# Side-chain swaps in a minibinder against a Flavobacteriales chalcone isomerase

The binder covers a patch of Flavobacteriales chalcone isomerase built around two loops. One carries a pair of phenylalanines, flanked by strand residues: a glutamate, a lysine and a methionine. The other contributes a serine, a lysine and a leucine, with a further lysine on a nearby helix.

Target sequence: MKTLFLTIAIVLVSFQFQAQTITVSDREIPTEMTINEKEVKLNGTGIREKFFMDLYVGGLYLTNKSKDAQAIIKANEPMGIKIHIVSKLISSKKMIDAVEEGFENSTDGNQEQYREKINTFISFFKDEINKEDVFDIAYHPETGTTVYKNKSKKGSIKGLDFKKALFGIWLSDNPADDDLKEGMLNL

The binder has 66 residues and three helices, and it starts as: MLDQEEIRELYEEVLARKARAEKEPKSGERDELIRRLSRFAAVNKALLEGGINMPDDDLRRVEKAF

Folding the sequences together gives this model.
């Protein structure tokens, strides 16, 4: 007697999820970021401007949308900043100089307590920077601050106190650019 | 310090922004922006013609004066 095998066709349905984007300054900015398997949502975008020039588009990504800059800075939860370079005027040296100035302003001149971590963070920008390069600054409580350049991991830095100083560059009362802060907060 | 290549890049971008503004409907804000961009472009052109590099802080002061 031949045994009839019921052939169960397992249909593997491959779901192709397209990342949702918004257009800012003719660039596609994702509406979500994944940080250590957690998804965070685009809270707002702004433009860093100098010399009548757009230098980069900045995006702030949060677990829950918020307009409260100090609460965002202090929070120990997944969040991120995306930097999309839109100008040829941004070089590795100029970015590093801007980061140094940003930490000085964010910490009210007390940045030296973070000097080793700042030097490590700056090292993530040492390679040539080109127009349309994308940096992701991703914070998670378990993994710290991780920097990606064009989705390639540069490294990670532990510590909530460092994260507060870093995010303060964009979100503190002495931000890098007032209009960029307002945009990132969706104000 | 902006060097000659950086000033050339800035000059070209300022001209491009001016050209985009010129395509917008006439308004007081648009016309004022075009005047400021024209003045700033002229400064950068003069720096290129003279072979003069300029500190970032000095160029920012010039920008703000317009």
């Amino acid at each position: 007697m031949k045994t009839l095998f019921l052939t169960i066709a397992i249909v593997l349905v491959s779901f192709q999820f397209q990342a949702q984007t918004i257009t800012v300054s003719d660039r596609e900015i994702p509406t979500e970021m994944t940080i250590n398997e957690k998804e965070v949502k685009l809270n707002g975008t702004g433009i860093r401007e100098k010399f009548f020039m757009d230098l980069y588009v900045g995006g702030l990504y949060l677990t829950n949308k918020s307009k409260d800059a100090q609460a965002i800075i202090k929070a120990n939860e997944p969040m991120g900043i995306k930097i999309h370079i839109v100008s040829k005027l941004i070089s590795s040296k100029k970015m590093i100089d801007a980061v140094e100035e940003g930490f000085e302003n964010s910490t009210d001149g007390n940045q030296e307590q973070y000097r080793e971590k700042i030097n490590t963070f700056i090292s993530f920008f040492k390679d040539e920077i080109n127009k349309e390069d994308v940096f992701d600054i991703a914070y998670h409580p378990e993994t710290g601050t991780t920097v990606y350049k064009n989705k390639s991991k540069k490294g990670s830095i532990k510590g909530l106190d460092f994260k507060k100083a870093l995010f303060g560059i964009w979100l503190s009362d002495n931000p890098a650019d007032d209009d960029l802060k307002e945009g990132m907060l969706n104000l | 310090m902006l060097d000659q290549e950086e000033i050339r890049e800035l000059y070209e971008e300022v001209l491009a922004r001016k050209a985009r503004a010129e395509k917008e409907p006439k308004s007081g804000e648009r016309d004022e922006l075009i005047r400021r961009l024209s003045r700033f472009a002229a400064v950068n052109k003069a720096l290129l013609e003279g072979g003069i590099n300029m500190p970032d802080d000095d160029l920012r002061r010039v920008e703000k004066a317009f």

Each step makes one or two swaps in the working design, meaning the best variant so far. The structures are computed, and so is every verdict on whether a swap strengthens, weakens or maintains binding; nothing is measured.

## Step 1: L10I + R60E

Binder L10, on helix 1, rests against target F51, M53 and L89, while R60, on helix 3, lies against the like-charged target K50. The double swap outperforms the start by a wide margin in silico and becomes the working design.

I10 keeps the same three partners, and E60 forms a salt bridge with K50. Binder E6 also gains contact with target L89, and binder D56 pairs with target K94. Turning repulsion into attraction is a plausible explanation, though neither swap is tested alone.

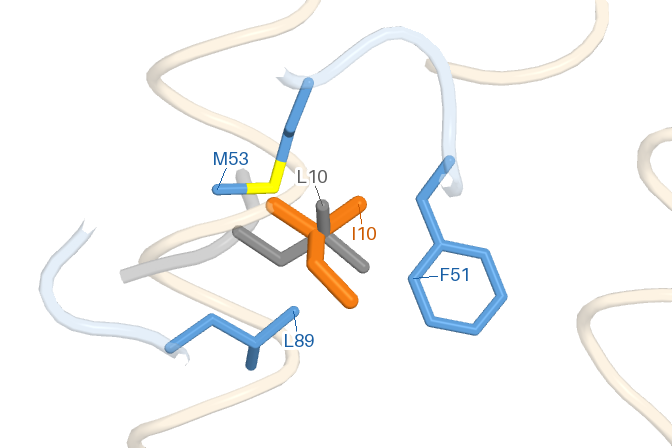
L10I beside target F51, M53 and L89, with the old side chain in gray, the new one in orange and target residues in blue. Dashes in these pictures mark polar contacts in a single prediction; the description keeps to bonds found in a majority of the models.

## Step 2: F66V

F66, the binder's last residue, sits in a loop and makes no consistent contact with the target. Valine here is computed to be favorable and is carried forward.

V66 settles against target F52. The smaller hydrophobic side chain may fit beside that ring more easily than phenylalanine can.

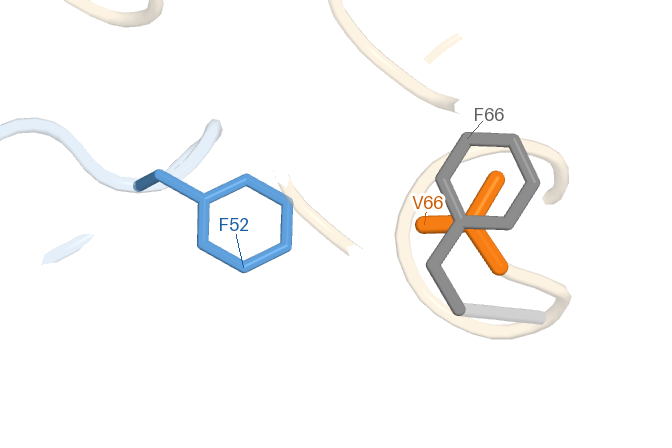
F66V with target F52.

## Step 3: L59K

L59, on binder helix 3, leans on target F51. The calculation strongly disfavors lysine, so leucine stays.

The model finds no reliable binding arrangement, leaving no new contacts to interpret. Burying a charge against a phenyl ring probably strips away its water with nothing to compensate.

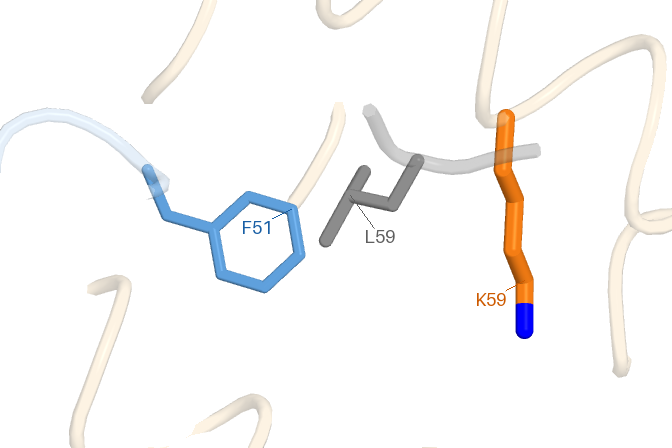
L59K near target F51, with the variant superimposed on the earlier design's pose.

## Step 4: E9Y

In the working design, E9 on helix 1 lies along target K88 and forms a salt bridge with it. The tyrosine variant is a better predicted binder and takes over as the working design.

Y9 touches target M53, K88 and L89 and hydrogen bonds to the K88 backbone. Broader packing plus that bond apparently outweighs the lost ion pair, which may be worth little when exposed to water.

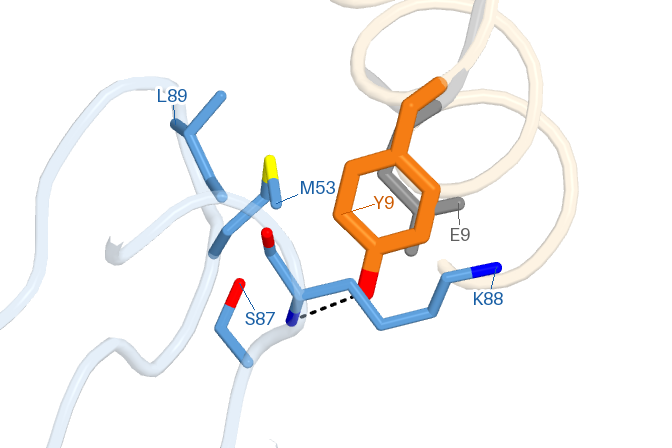
E9Y among target M53, S87, K88 and L89.

## Step 5: E13N + P55A

Binder E13, on helix 1, touches target M53, whereas the loop residue P55 has no lasting target contact. Predicted binding is essentially unchanged, and the pair is not adopted.

N13 still meets M53, and A55 stays out of the interface. Unless the effects cancel, neither the charge nor the proline seems to matter much.

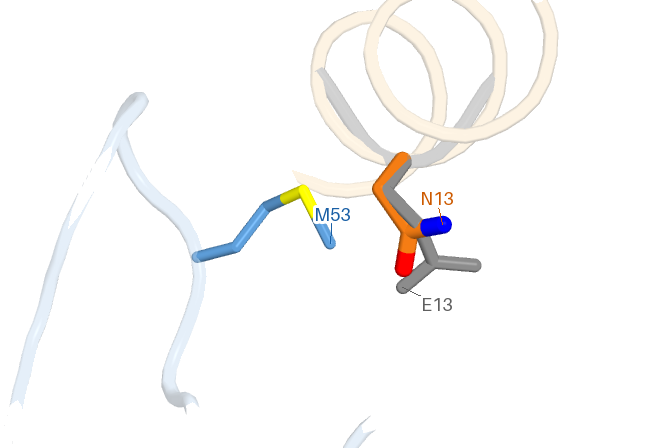
E13N next to target M53.

## Step 6: F40I

F40, on binder helix 2, contacts both target phenylalanines, F51 and F52. With isoleucine the design is far less likely to bind, by the model, and F40 is retained.

I40 reaches only F52. That target residue loses its backbone hydrogen bond with binder E63 and its contact with binder V66, although the binder's M1 backbone gains a hydrogen bond to target K94. A shorter, branched side chain probably cannot span both rings, which loosens the surrounding contacts.

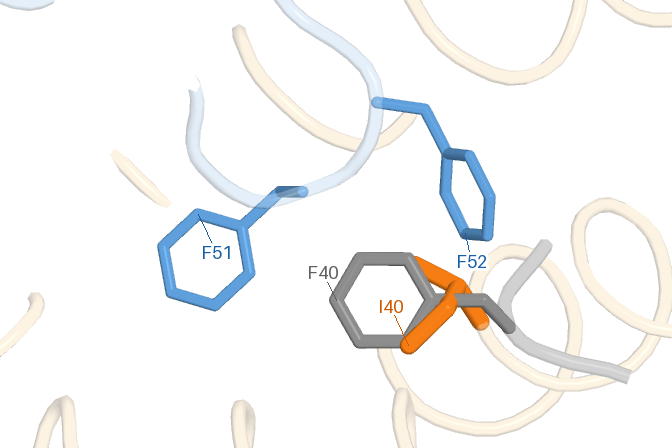
F40I with target F51 and F52.

## Step 7: E6D + R36M

Binder E6, on helix 1, touches target L89 and pairs with target K94. R36, on helix 2, lies against target F52. The combination is computed to be about neutral, so the working design stands.

D6 and M36 preserve those contacts, while the bridge from binder D56 to K94 disappears. A shorter acid seems adequate, and methionine plausibly imitates arginine's flexible hydrocarbon stem.

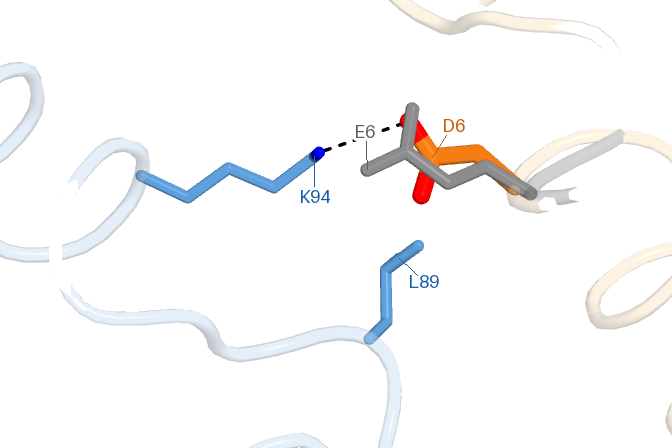
E6D alongside target L89 and K94.

## Step 8: R36F

Here binder R36, which rests on target F52, changes alone. The variant underperforms badly in silico and is dropped.

F36 still touches F52, so the contacts do not explain the loss. Since methionine is tolerated in step 7, this position may need a flexible chain and have trouble housing a rigid ring.

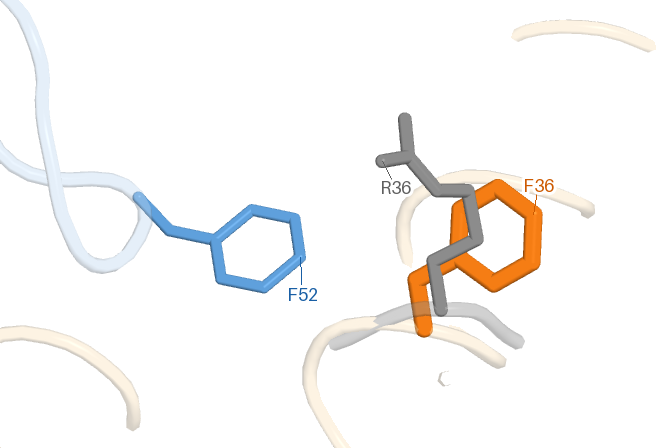
R36F beside target F52.

## Step 9: R17W + F40Y

R17, on binder helix 1, forms a salt bridge with target E49 and a hydrogen bond to the target F52 backbone. Binder F40 spans F51 and F52. Together the swaps give a much poorer predicted binder, and neither is kept.

No trustworthy complex emerges. Tryptophan cannot replace the ion pair, and tyrosine adds a hydroxyl to a hydrophobic contact, so either or both could be responsible.

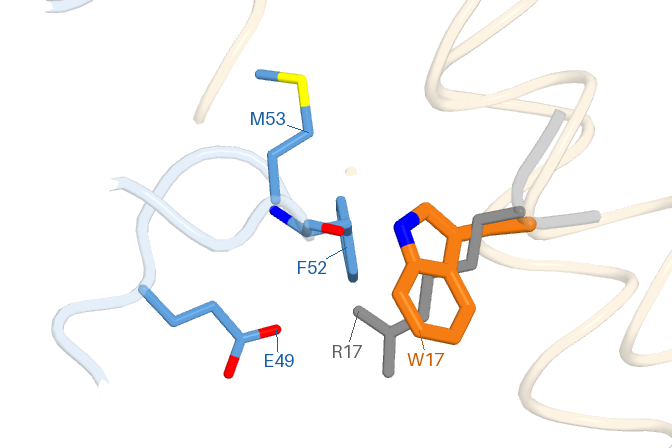
R17W with target E49, F52 and M53.

## Step 10: E6Q + Y9E

Binder E6 contacts target L89 and bridges to K94, while binder Y9 covers target M53, K88 and L89 and bonds to the K88 backbone. This pair is disfavored by the calculation and set aside.

Q6 keeps L89 but has no salt bridge, and E9 only grazes M53 and K88. Binder E63 also loses its bond to the target F52 backbone. Reversing step 4 could account for the decline, so the cost of neutralizing position 6 is uncertain.

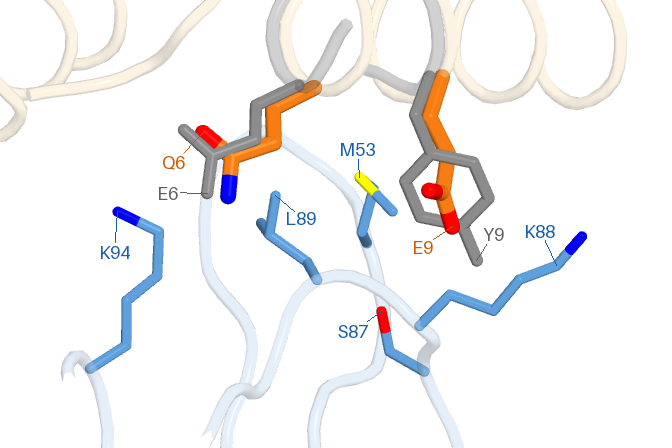
E6Q + Y9E among target M53, S87, K88, L89 and K94.

## Step 11: V14Y

V14, on binder helix 1, makes only glancing contact with target F51 and F52. Tyrosine is computed to be highly unfavorable, and valine remains.

Y14 touches F52 and hydrogen bonds to the F51 backbone, and binder R17 gains packing against F52. However, binder F40 loses F51, and the salt bridges from binder R17 and D56 to target E49 and K94 break. The large ring probably wedges into the interface, making its own contacts at the expense of its neighbors'.

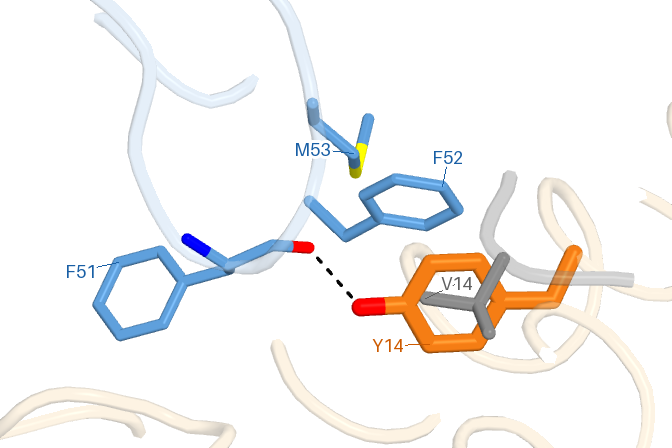
V14Y near target F51, F52 and M53.

## Step 12: L37Y

L37, on binder helix 2, sits against target F52. The tyrosine variant underperforms the working design in silico and is not taken forward.

Y37 holds on to F52, but binder L33 loses it. Binder R17 gains contact with F52 and a salt bridge to target D54. The added bulk may disturb the fit around F52 more than these gains can repay.

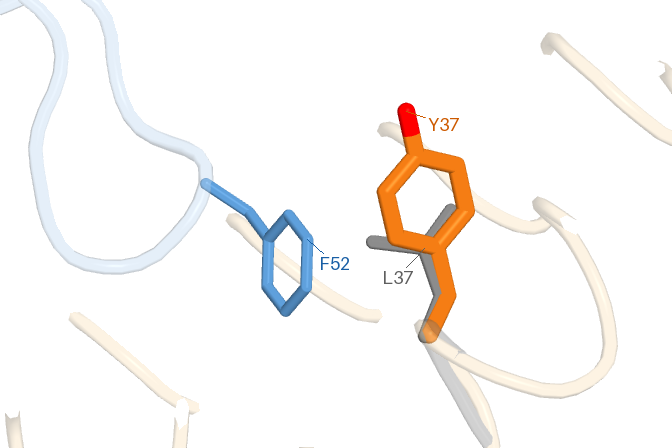
L37Y next to target F52.

## Step 13: Y9Q + E63S

Binder Y9 lies across target M53, K88 and L89. E63, on helix 3, touches target F51 and F52 and hydrogen bonds to the backbone of each. By the model, the double variant is less likely to bind, so both swaps are discarded.

Q9 merely brushes K88 and L89, without tyrosine's backbone bond. S63 touches only F52 and makes neither hydrogen bond, presumably because it is too short. Both sites lose contacts, and their contributions cannot be separated.

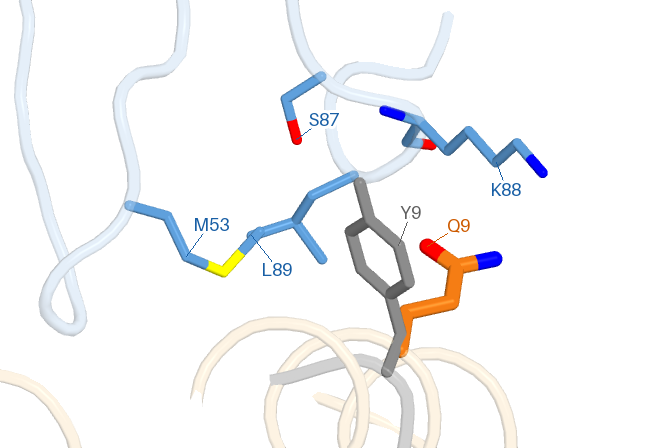
Y9Q with target M53, S87, K88 and L89.

## Step 14: L37R

Binder L37, a hydrophobic neighbor of target F52, now becomes arginine. The result is a far poorer predicted binder, and the working design keeps leucine.

The model cannot place this variant with confidence. Arginine is accommodated next door at position 36, but position 37 may be more enclosed, leaving a charged tip no route to water.

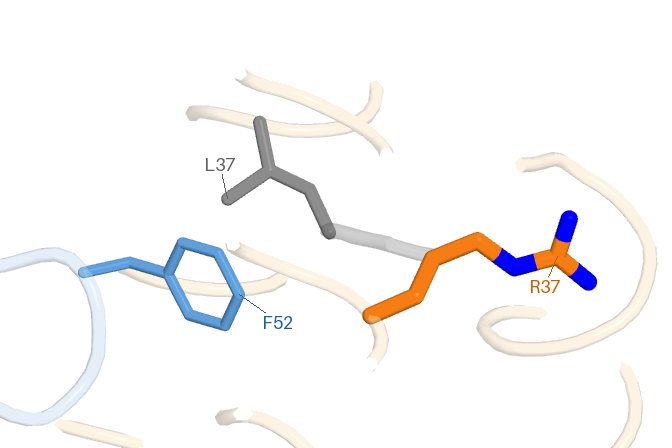
L37R and target F52, with the variant overlaid on the earlier design's pose.

## Step 15: L37I

The same leucine, lying against target F52, is swapped for its isomer. The calculation rates the two about equally, and L37 stays.

I37 maintains the F52 contact. Binder R17 loses its bridge to target E49, and both R17 and E63 lose their bonds to the F52 backbone, at no evident net cost. Taken with the tyrosine and arginine results, this suggests that position 37 suits a medium-sized aliphatic residue.

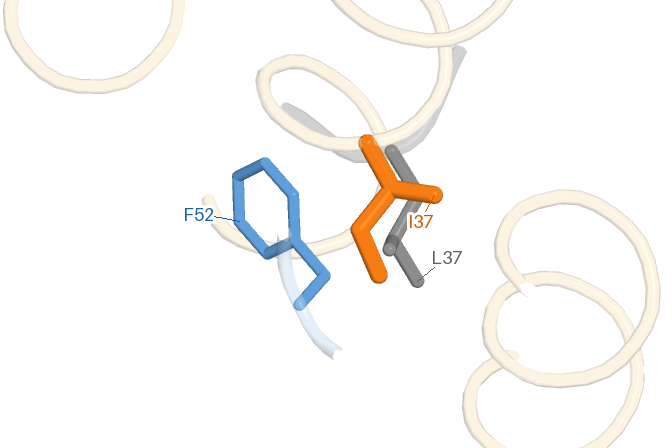
L37I beside target F52.

## Step 16: R17V + V66W

Binder R17 engages target E49 and the F52 backbone, while the terminal V66 rests against F52. The pair is computed to be unfavorable and is left out.

V17 scarcely reaches F52, and W66 has no stable target contact, echoing the original phenylalanine. Since step 15 loses R17's polar contacts without a clear penalty, lost packing at position 66 is a reasonable suspect, but neither swap is isolated.

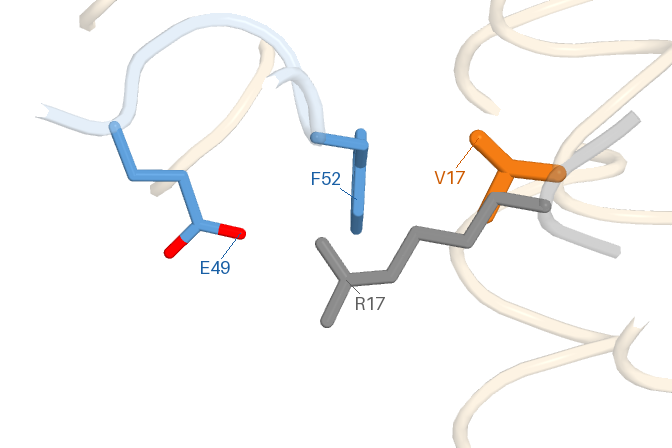
R17V with target E49 and F52.

## What this target wants from a binder

The best design overall carries E9Y + L10I + R60E + F66V. It is a far better predicted binder than the start, and its interface is modelled with confidence.

Final sequence: MLDQEEIRYIYEEVLARKARAEKEPKSGERDELIRRLSRFAAVNKALLEGGINMPDDDLERVEKAV

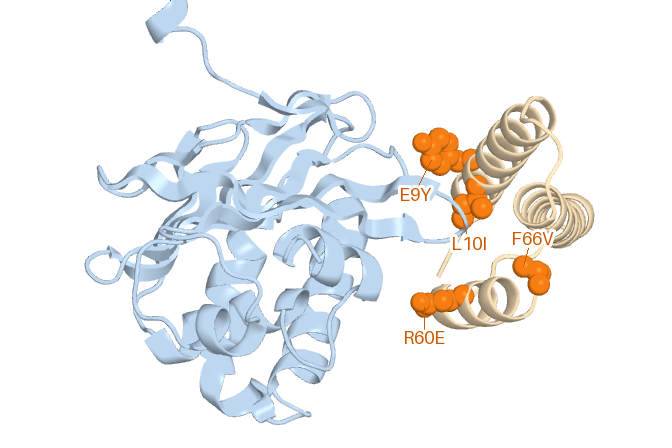
The whole final complex, with the target in pale blue, the binder in pale orange and the side chains that differ from the start as orange spheres.

The predictions favor a snug, mostly hydrophobic cradle for target F51 and F52. Binder L2, I10 and L59 meet F51, while L33, R36, L37 and V66 meet F52, and F40 and E63 touch both. The preferred side chains are phenylalanine at 40, leucine at 59, leucine or isoleucine at 37, a flexible chain at 36, and something compact like valine at 14 and 66.

Around that center, the model favors tyrosine at binder position 9 to cover target M53, K88 and L89. The best design also has acids at 60 and 6 facing target K50 and K94, glutamate at 63 reaching the loop backbone, and arginine at 17 facing target E49, although these positions are only varied in paired swaps.

The calculations argue against positive charge at binder positions 37 and 59, aromatic rings at 14, 36, 37 and 66, and giving up the rings at 9 and 40. They also favor preserving the fit around the target's two phenylalanines over adding polar contacts that disturb it.